Scientist: The target is the protein with UniProt accession Q9YDZ1: MVQGLPGEFEDYLYRVIASLYRYAERLVVVDYPSSPTRRSIDLIVSLPGSRVVLIKAIYDASLISKKEVEELSAVANSLGVSAVIIAERMGREDLLTGVVYDRYGVNMVNLETFENFVSGREEVYVTRYKDIYTVSISSEKLREKRLEKGLSLGHLAYMLKTSRKSIYEYERGVMSPSVEKAEKLVDILGEEILEPIDILTSPRKPVSKRDFDKPEEALVGEKLLELGFKVSHAKRTVVDLVAGRSGEEGVGSRIMIVVKRSREGRERMMSRIMKGVKMGSILSSSLYAVVNREEKSLIKDIDYTKTIVKDVREFINDVSRGRVEENEE

The starting design is a 95-residue minibinder: SPEELREAIERFYEAIRIVLEAFYLEEQGRLEEAMEKYREAVRILEEVLKELEKVLPRIDSEEERKAVERVIEFLREAIELYLEFVEELEKQLGE

Co-folded model of the target and the binder:
């Protein structure tokens, strides 16, 4: 049955870390909040080709809720990076190797599937859709090969014992065939119609998170939205706000913000800042700590080369003038 | 009182836009205009707060009551923050 204690959850997380360490150029562990079932992000990895991926790693994915996954999705979307859930099971069902599952619009795979994908050992072609398995095919190659064989939509539909509409929808990319129908298509048209799935795509249903907890967060977030950033408020990770903007100017901009909480002691604030610096480094993102003027002295031991400390007005003025410093590693 | 909470949220975002405008005016050296904008934002939030405080005693659901109390506390914090902006600007104008 399911592990009930943080140590057991960390055993699976360490399995994932140990596996991915060989393939990642950089890897950062996000261990905040302390409860694994309440965290939206467990790992951030940088893969060859400068692909950054936010990872939720949990043995049984039924233990995380829609809220955690929606935050993972929103943060990834705002930062312009990928997100994936790595899990071995969903409730009573084991995840199959070579299959992509969906969890609230985020791709979910078992560890072996993820390893095979990032190492280049195996492509992934199969998605679990509702209660059946479907195969990814290239709409363009499907049409091309059908026409080469001189087959009409109706003739191919007859051979598959399906409708002309189904073939039309396959060729438009609206629908994917079942494994059974995909096998027949490959027998008729060849393996060239198969299209590998990129499991590291952006989340499909990102939701803007604008439910701010503090007035300072609201001012900051709304100003960044005005400036064209995608902005998300995060409640289940180290930082309080993330913002990103894809630049026609080339490299996008990323900003991460920690806002001092009303009852937060110095030690906890400093811990979040230090963890936020680690996130920022792998994301090539500036980290801001937003505090009021009287509270700046509470955080004196910060490495100011990696963290920018501002009050709300100072932050707003900086971003309005384009004076946002970036942490470029 | 979902309607009243939705209206409160809409008016809060109106106040945010006014404060952001005040920041801009202040940056341009238009301090008296900025002051008026800060005060306008505060007045909006004070009205919203007053309306929510009238509704609070009529809420039977403990879950809904706590949600409204959280919004009230949030608005009080916002008013305090905006009043700090007003105080700072008053000192500049008094000189």
């Amino acid at each position: 049955m399911v592990q009930g204690l943080p140590g057991e959850f960390e055993d699976y997380l360490y399995r994932v870390i140990a596996s991915l360490y060989r393939y990642a150029e950089r890897l950062v562990v996000v261990d905040y909040p302390s409860s694994p079932t309440r965290r939206s992000i467990d790992l951030i990895v940088s893969l060859p080709g400068s692909r950054v991926v936010l990872i939720k790693a949990i043995y049984d994915a039924s233990l995380i809720s829609k809220k955690e996954v929606e935050e993972l999705s929103a943060v990834a979307n705002s930062l312009g990076v990928s997100a994936v859930i790595i899990a071995e099971r969903m409730g009573r069902e084991d995840l199959l190797t070579g299959v992509v599952y969906d969890r609230y619009g985020v791709n979910m795979v078992n560890l072996e599937t993820f390893e095979n994908f990032v190492s280049g050992r195996e492509e992934v072609y199969v998605t679990r859709y509702k209660d059946i398995y479907t195969v990814s095919i290239s709409s363009e190659k499907l049409r091309e090969k059908r026409l080469e064989k001189g087959l009409s939509l109706g003739h191919l539909a007859y051979m598959l014992k399906t409708s002309r509409k189904s073939i039309y929808e396959y060729e438009r990319g609206v629908m994917s065939p079942s494994v059974e129908k995909a096998e027949k298509l490959v027998d008729i048209l060849g393996e060239e119609i198969l299209e590998p799935i990129d499991i590291l795509t952006s989340p499909r249903k990102p939701v803007s998170k604008r439910d701010f907890d503090k007035p300072e967060e609201a001012l900051v977030g709304e100003k960044l939205l005005e400036l064209g950033f995608k902005v998300s408020h995060a409640k289940r990770t180290v930082v309080d706000l993330v913002a990103g903007r894809s630049g026609e100017e080339g490299v996008g901009s990323r900003i991460m913000i920690v806002v001092k909480r009303s009852r937060e002691g110095r030690e906890r604030m400093m811990s979040r800042i230090m963890k936020g610096v680690k996130m920022g480094s792998i994301l090539s993102s500036s980290l801001y700590a937003v505090v009021n003027r009287e509270e700046k002295s509470l955080i004196k031991d910060i490495d100011y080369t990696k963290t920018i400390v501002k009050d709300v007005r100072e932050f707003i003025n900086d971003v309005s003038r384009g004076r946002v410093e970036e942490n470029e590693e | 009182s979902p309607e009243e909470l939705r209206e409160a949220i809409e008016r809060f975002y109106e106040a945010i836009r006014i404060v952001l405008e005040a920041f801009y005016l202040e940056e341009q050296g238009r301090l008296e205009e900025a002051m008026e904008k800060y005060r306008e934002a505060v007045r909006i939030l004070e009205e919203v707060l007053k309306e929510l405080e009238k509704v609070l005693p009529r809420i039977d659901s403990e879950e809904e009551r706590k949600a409204v109390e959280r919004v009230i506390e949030f608005l009080r914090e916002a008013i305090e923050l905006y009043l700090e902006f007003v105080e700072e600007l008053e000192k500049q104008l008094g000189e």

Where do they meet?

Colleague: Binder helices 1 and 3 cover a hydrophobic patch formed by target Pro215, Ala218, Leu219 and Ile316, bordered by charged residues such as Glu222, Lys223, Arg313 and Arg321. All structures and binding changes here come from a model's assessment of each variant's interface, not from measurement.

Scientist: What happens with binder Tyr24 to Glu in helix 1 and Tyr82 to Trp in helix 3?

Colleague: Predicted binding is about the same, so neither is kept. Tyr24 has no stable contact, whereas Glu24 forms salt bridges with target Lys223 and Arg323, perhaps offset by repulsion from nearby Glu226. Either ring at 82 only grazes target Leu219.

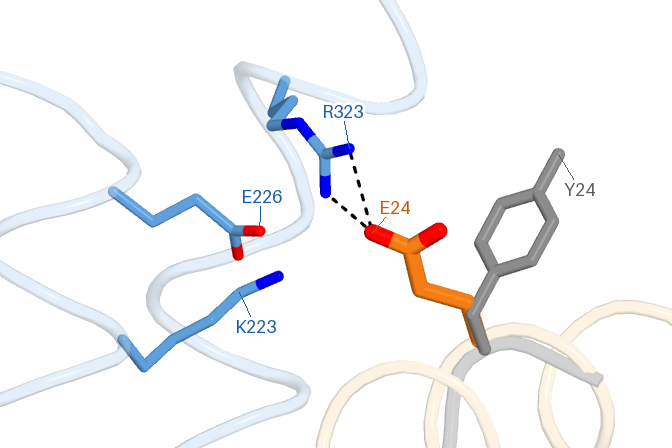
Tyr24 to Glu, with the old side chain gray, the new one orange, and target Lys223, Glu226 and Arg323 blue. Each close-up shows one of several predicted models, with close polar atoms joined by dashes; the text counts only contacts that most of the models share.

Scientist: And Glu27 to Asp, Tyr38 to Trp, Phe74 to Gln and Glu77 to Leu, across helices 1 to 3?

Colleague: This variant is predicted to bind far more weakly and is dropped. It cannot be placed reliably. Losing Phe74's ring against target Asp213, Lys214 and Pro215 could matter, as could shortening the acid that reaches target Arg321.

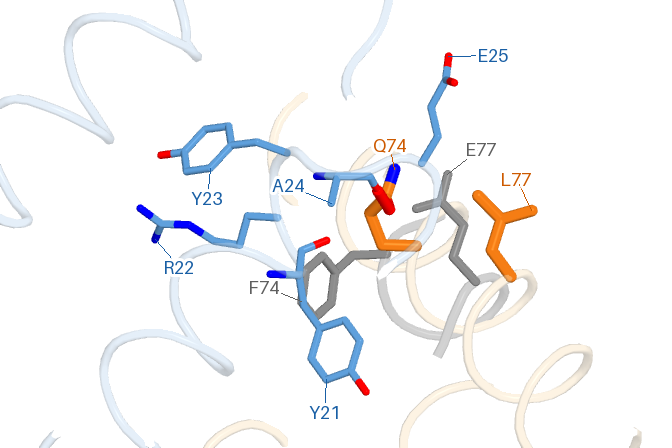
Phe74 to Gln and Glu77 to Leu, with the parent overlaid on the variant's pose near target Tyr21, Arg22 and Tyr23.

Scientist: What about Phe12 to Leu, Phe23 to Trp and Tyr24 to Glu, all in helix 1?

Colleague: Much weaker binding is predicted, and the parent sequence stays. Leu12 loses Phe12's contact with target Ala218. Trp23 keeps target Ile316 and adds Val312 and Arg313, while Glu24 pairs with target Lys223. These contacts don't readily explain so large a drop.

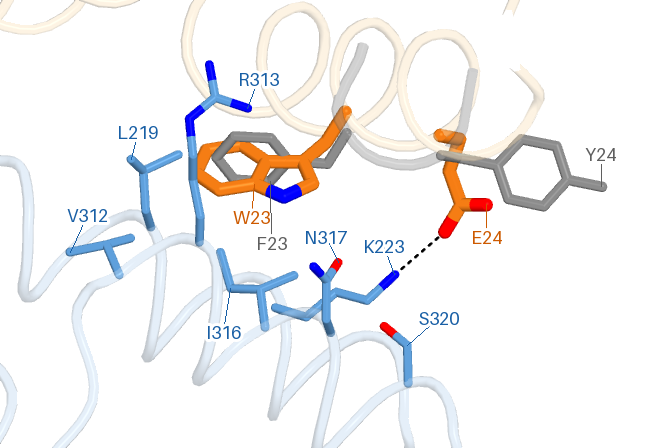
Phe23 to Trp and Tyr24 to Glu, with target Lys223, Val312, Arg313 and Ile316.

Scientist: How about Leu20 to Phe, Phe23 to Tyr and Glu26 to Tyr in helix 1, with Ala78 to Glu in helix 3?

Colleague: It is predicted to bind far more weakly and is set aside. Its placement is uncertain. In the parent sequence, Leu20 nestles among target Leu219, Glu222, Lys223 and Ile316, Glu26 pairs with target Arg313, and Ala78 touches target Pro215. Crowding, a lost salt bridge or a buried charge could each contribute.

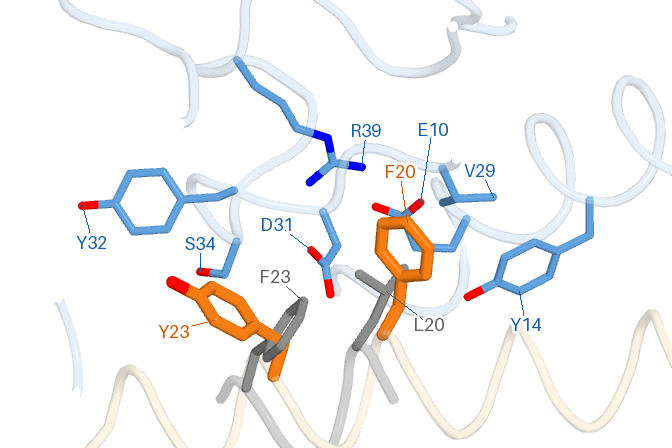
Leu20 to Phe and Phe23 to Tyr, with the parent overlaid on the variant's pose near target Tyr14, Asp31 and Tyr32.

Scientist: And Phe12 to Ile, Phe23 to Tyr and Tyr24 to Glu, with Phe85 to Trp in helix 3?

Colleague: This one is predicted to bind slightly more tightly and becomes the parent sequence. Tyr23 keeps target Ile316, adds Arg313 and hydrogen-bonds to Asn317. The larger Trp85 reaches target Arg313 as well as Leu219. Ile12 gives up target Ala218, and Glu24 has no consistent partner. No single change can take the credit.

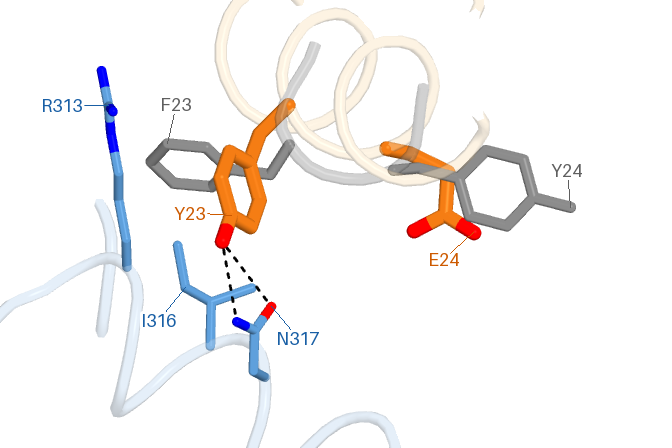
Phe23 to Tyr and Tyr24 to Glu, with target Arg313, Ile316 and Asn317.

Scientist: What of Ile16 to Val in helix 1, along with Tyr23 to Phe, Ala78 to Val and Trp85 to Phe?

Colleague: Tighter binding is predicted, and all four carry forward. The smaller Val16 still touches target Ala218, Leu219 and Glu222, and Val78 stays on target Pro215. Phe23 gains target Leu219 but loses the hydrogen bond to Asn317, which binder Glu27 now supplies. Phe85 trades target Arg313 for Val312. The hydrophobic face may fit better overall.

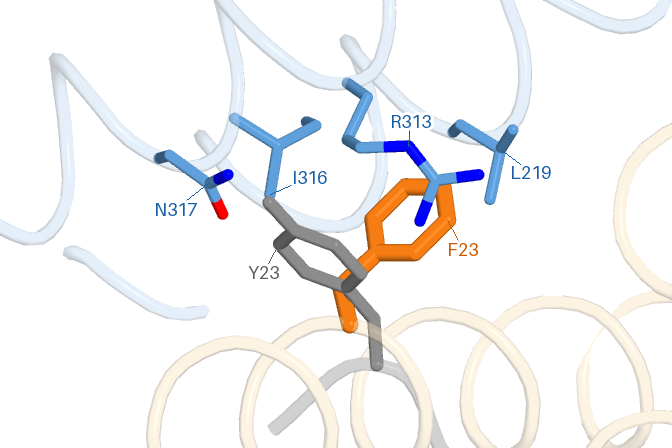
Tyr23 to Phe, with target Leu219, Arg313, Ile316 and Asn317.

Scientist: What about Val16 to Ile with Lys66 to Glu in helix 3?

Colleague: The pair is predicted to bind more weakly and isn't kept. Ile16 touches the same target residues as valine, and neither residue at 66 engages the target consistently, so the contacts leave the cause open.

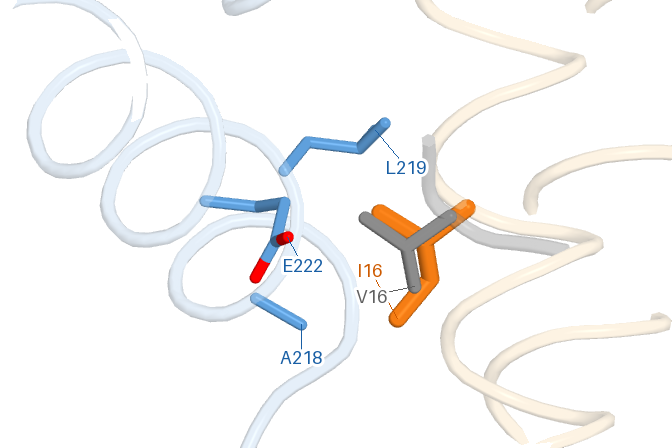
Val16 to Ile, with target Ala218, Leu219 and Glu222.

Scientist: And Val16 to Ile alone?

Colleague: It too is predicted to bind more weakly, so valine stays. Position 16 keeps its partners, but Phe23 loses target Leu219 and Phe74 loses target Asp213, while binder Ile9 and Ile12 gain target Phe212. The extra methylene may shift how the helices sit.

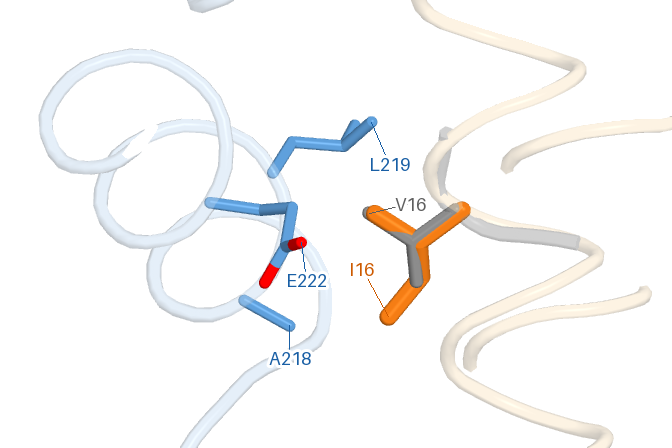
Val16 to Ile beside target Ala218, Leu219 and Glu222.

Scientist: How do Glu21 to Arg in helix 1 and Val78 to Ala fare?

Colleague: The variant is predicted to bind more tightly and is the new parent sequence. Ala78 touches target Pro215 as valine does, and neither residue at 21 has a lasting contact. Elsewhere, Arg17 settles against target Glu222 and Phe74 against target Ala218, though other contacts lapse. Alanine may allow a closer approach, or the charge reversal may act indirectly.

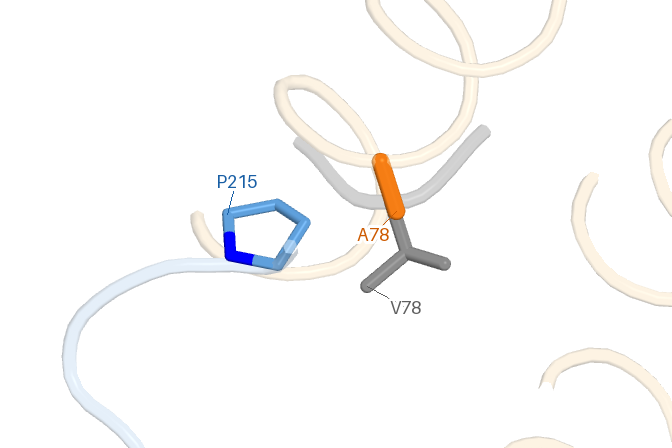
Val78 to Ala, with target Pro215.

Scientist: What does Phe74 to Tyr do?

Colleague: Predicted binding hardly moves, and Phe74 remains. Tyrosine keeps target Phe212, Lys214 and Pro215 but loses Ala218, suggesting that the ring does the work and the hydroxyl adds little.

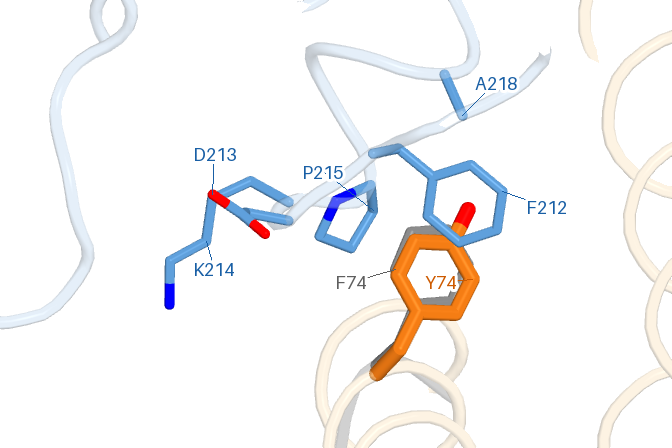
Phe74 to Tyr, with target Phe212, Lys214, Pro215 and Ala218.

Scientist: And Ile9 to Met with Val16 to Ile, both in helix 1?

Colleague: That variant is predicted to bind slightly more weakly and is dropped. Neither residue at 9 holds a contact. Ile16 loses target Ala218, and binder Arg17 loses its packing and salt bridge with target Glu222, again consistent with a small shift of the helix.

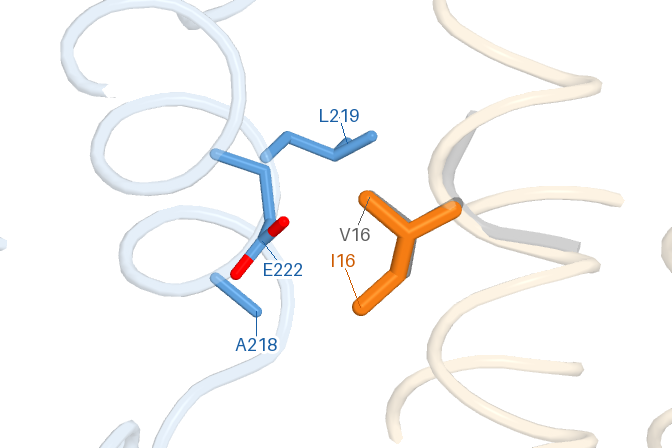
Val16 to Ile, shown with target Ala218, Leu219 and Glu222.

Scientist: What if Val16 to Ile comes with Leu20 to Ile?

Colleague: Binding is predicted to be about equal, so the parent sequence stands. Ile16 keeps valine's partners, while Ile20 retains target Glu222 and Lys223 but loses Leu219 and Ile316. Binder Tyr13 gains a hydrogen bond to the backbone of target Asp211. Positions 16 and 20 are a helical turn apart, so isoleucine's cost at 16 may depend on its neighbor.

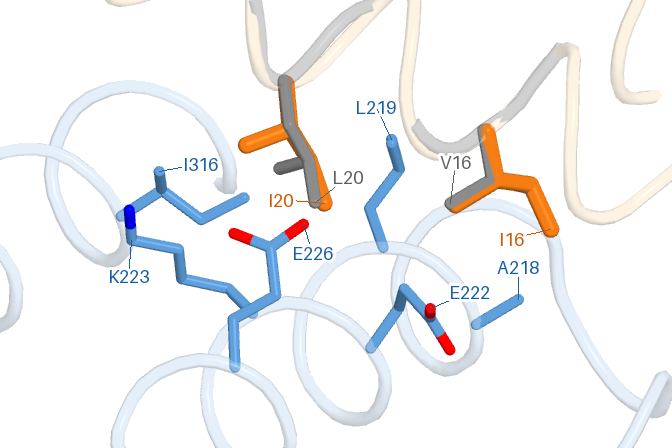
Leu20 to Ile and Val16 to Ile, with target Ala218, Leu219, Glu222, Lys223 and Ile316.

Scientist: How about Ala67 to Tyr and Phe74 to Tyr in helix 3?

Colleague: No real difference in binding is predicted, and neither is adopted. Unlike alanine, Tyr67 reaches target Phe212, but binder Tyr13 loses that contact. Tyr74 swaps target Ala218 for Asp213. The gains and losses may cancel.

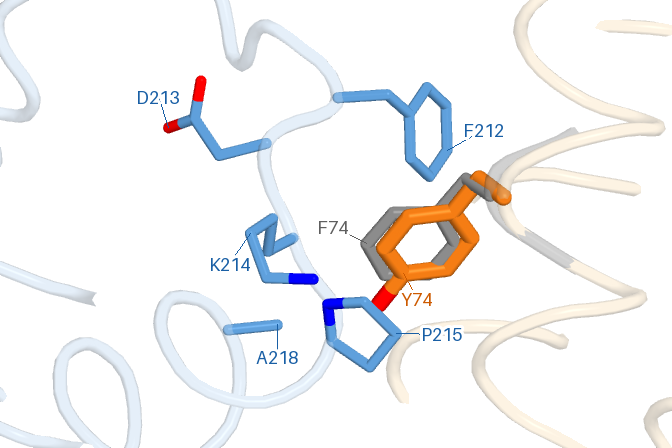
Phe74 to Tyr, with target Phe212, Asp213, Lys214 and Pro215.

Scientist: And Arg17 to Lys, Leu20 to Glu and Phe23 to Glu in helix 1?

Colleague: This variant is predicted to bind more weakly and is not kept. The binder adopts a different pose: Lys17 lacks arginine's salt bridge to target Glu222, Glu20 pairs with target Arg143 and Arg146, and Glu23 hydrogen-bonds to target Ser152 and the adjacent backbone. Acids probably suit the patch around target Leu219 and Ile316 poorly.

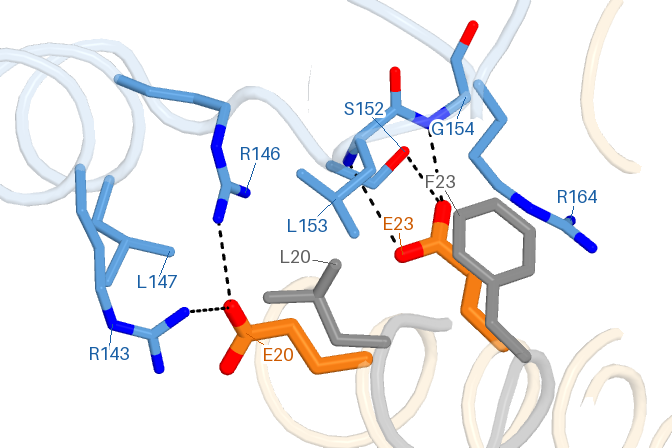
Phe23 to Glu and Leu20 to Glu, with the parent overlaid on the variant's pose near target Arg143, Arg146, Ser152 and Leu153.

Scientist: Which design comes out best?

Colleague: The current parent sequence, predicted to bind far more tightly than the start: SPEELREAIERIYEAVRIVLRAFELEEQGRLEEAMEKYREAVRILEEVLKELEKVLPRIDSEEERKAVERVIEFLREAIELYLEFVEELEKQLGE

It carries Phe12 to Ile, Ile16 to Val, Glu21 to Arg and Tyr24 to Glu, and its interface is modelled with confidence.

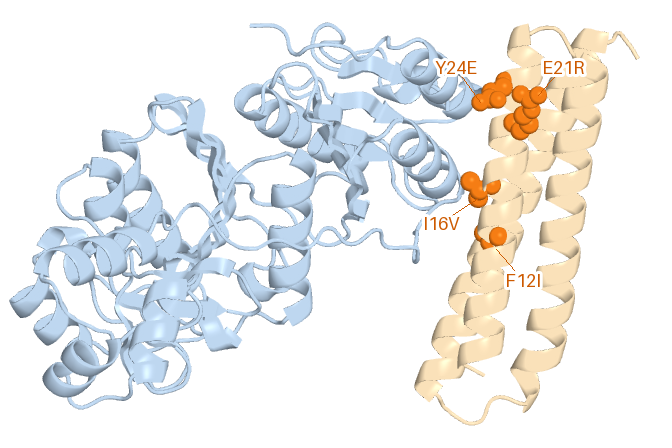
The final complex, with the target pale blue, the binder pale orange and side chains that differ from the start as orange spheres.

Scientist: So what does this target want from a binder?

Colleague: The predictions favor a compact hydrophobic center, with binder Val16, Val19, Leu20 and Phe85 around target Leu219, and Phe23 against target Arg313 and Ile316. Target Pro215 is covered by an aromatic ring at binder position 74, either Phe or Tyr, together with Glu77, a small Ala78 and Leu81. Binder Tyr13 rests on target Arg210 and Phe212.

At the rim, the favored design pairs binder Arg17, Glu24, Glu26 and Glu27 with target Glu222, Lys223, Arg313 and Arg321, respectively, though no variant isolates those salt bridges. The predictions argue against isoleucine at 16 while Leu20 is present. Less certainly, because the changes come in groups, they disfavor acids at 20, 23 or 78, a bulky ring at 20, tryptophan at 23 and losing the ring at 74.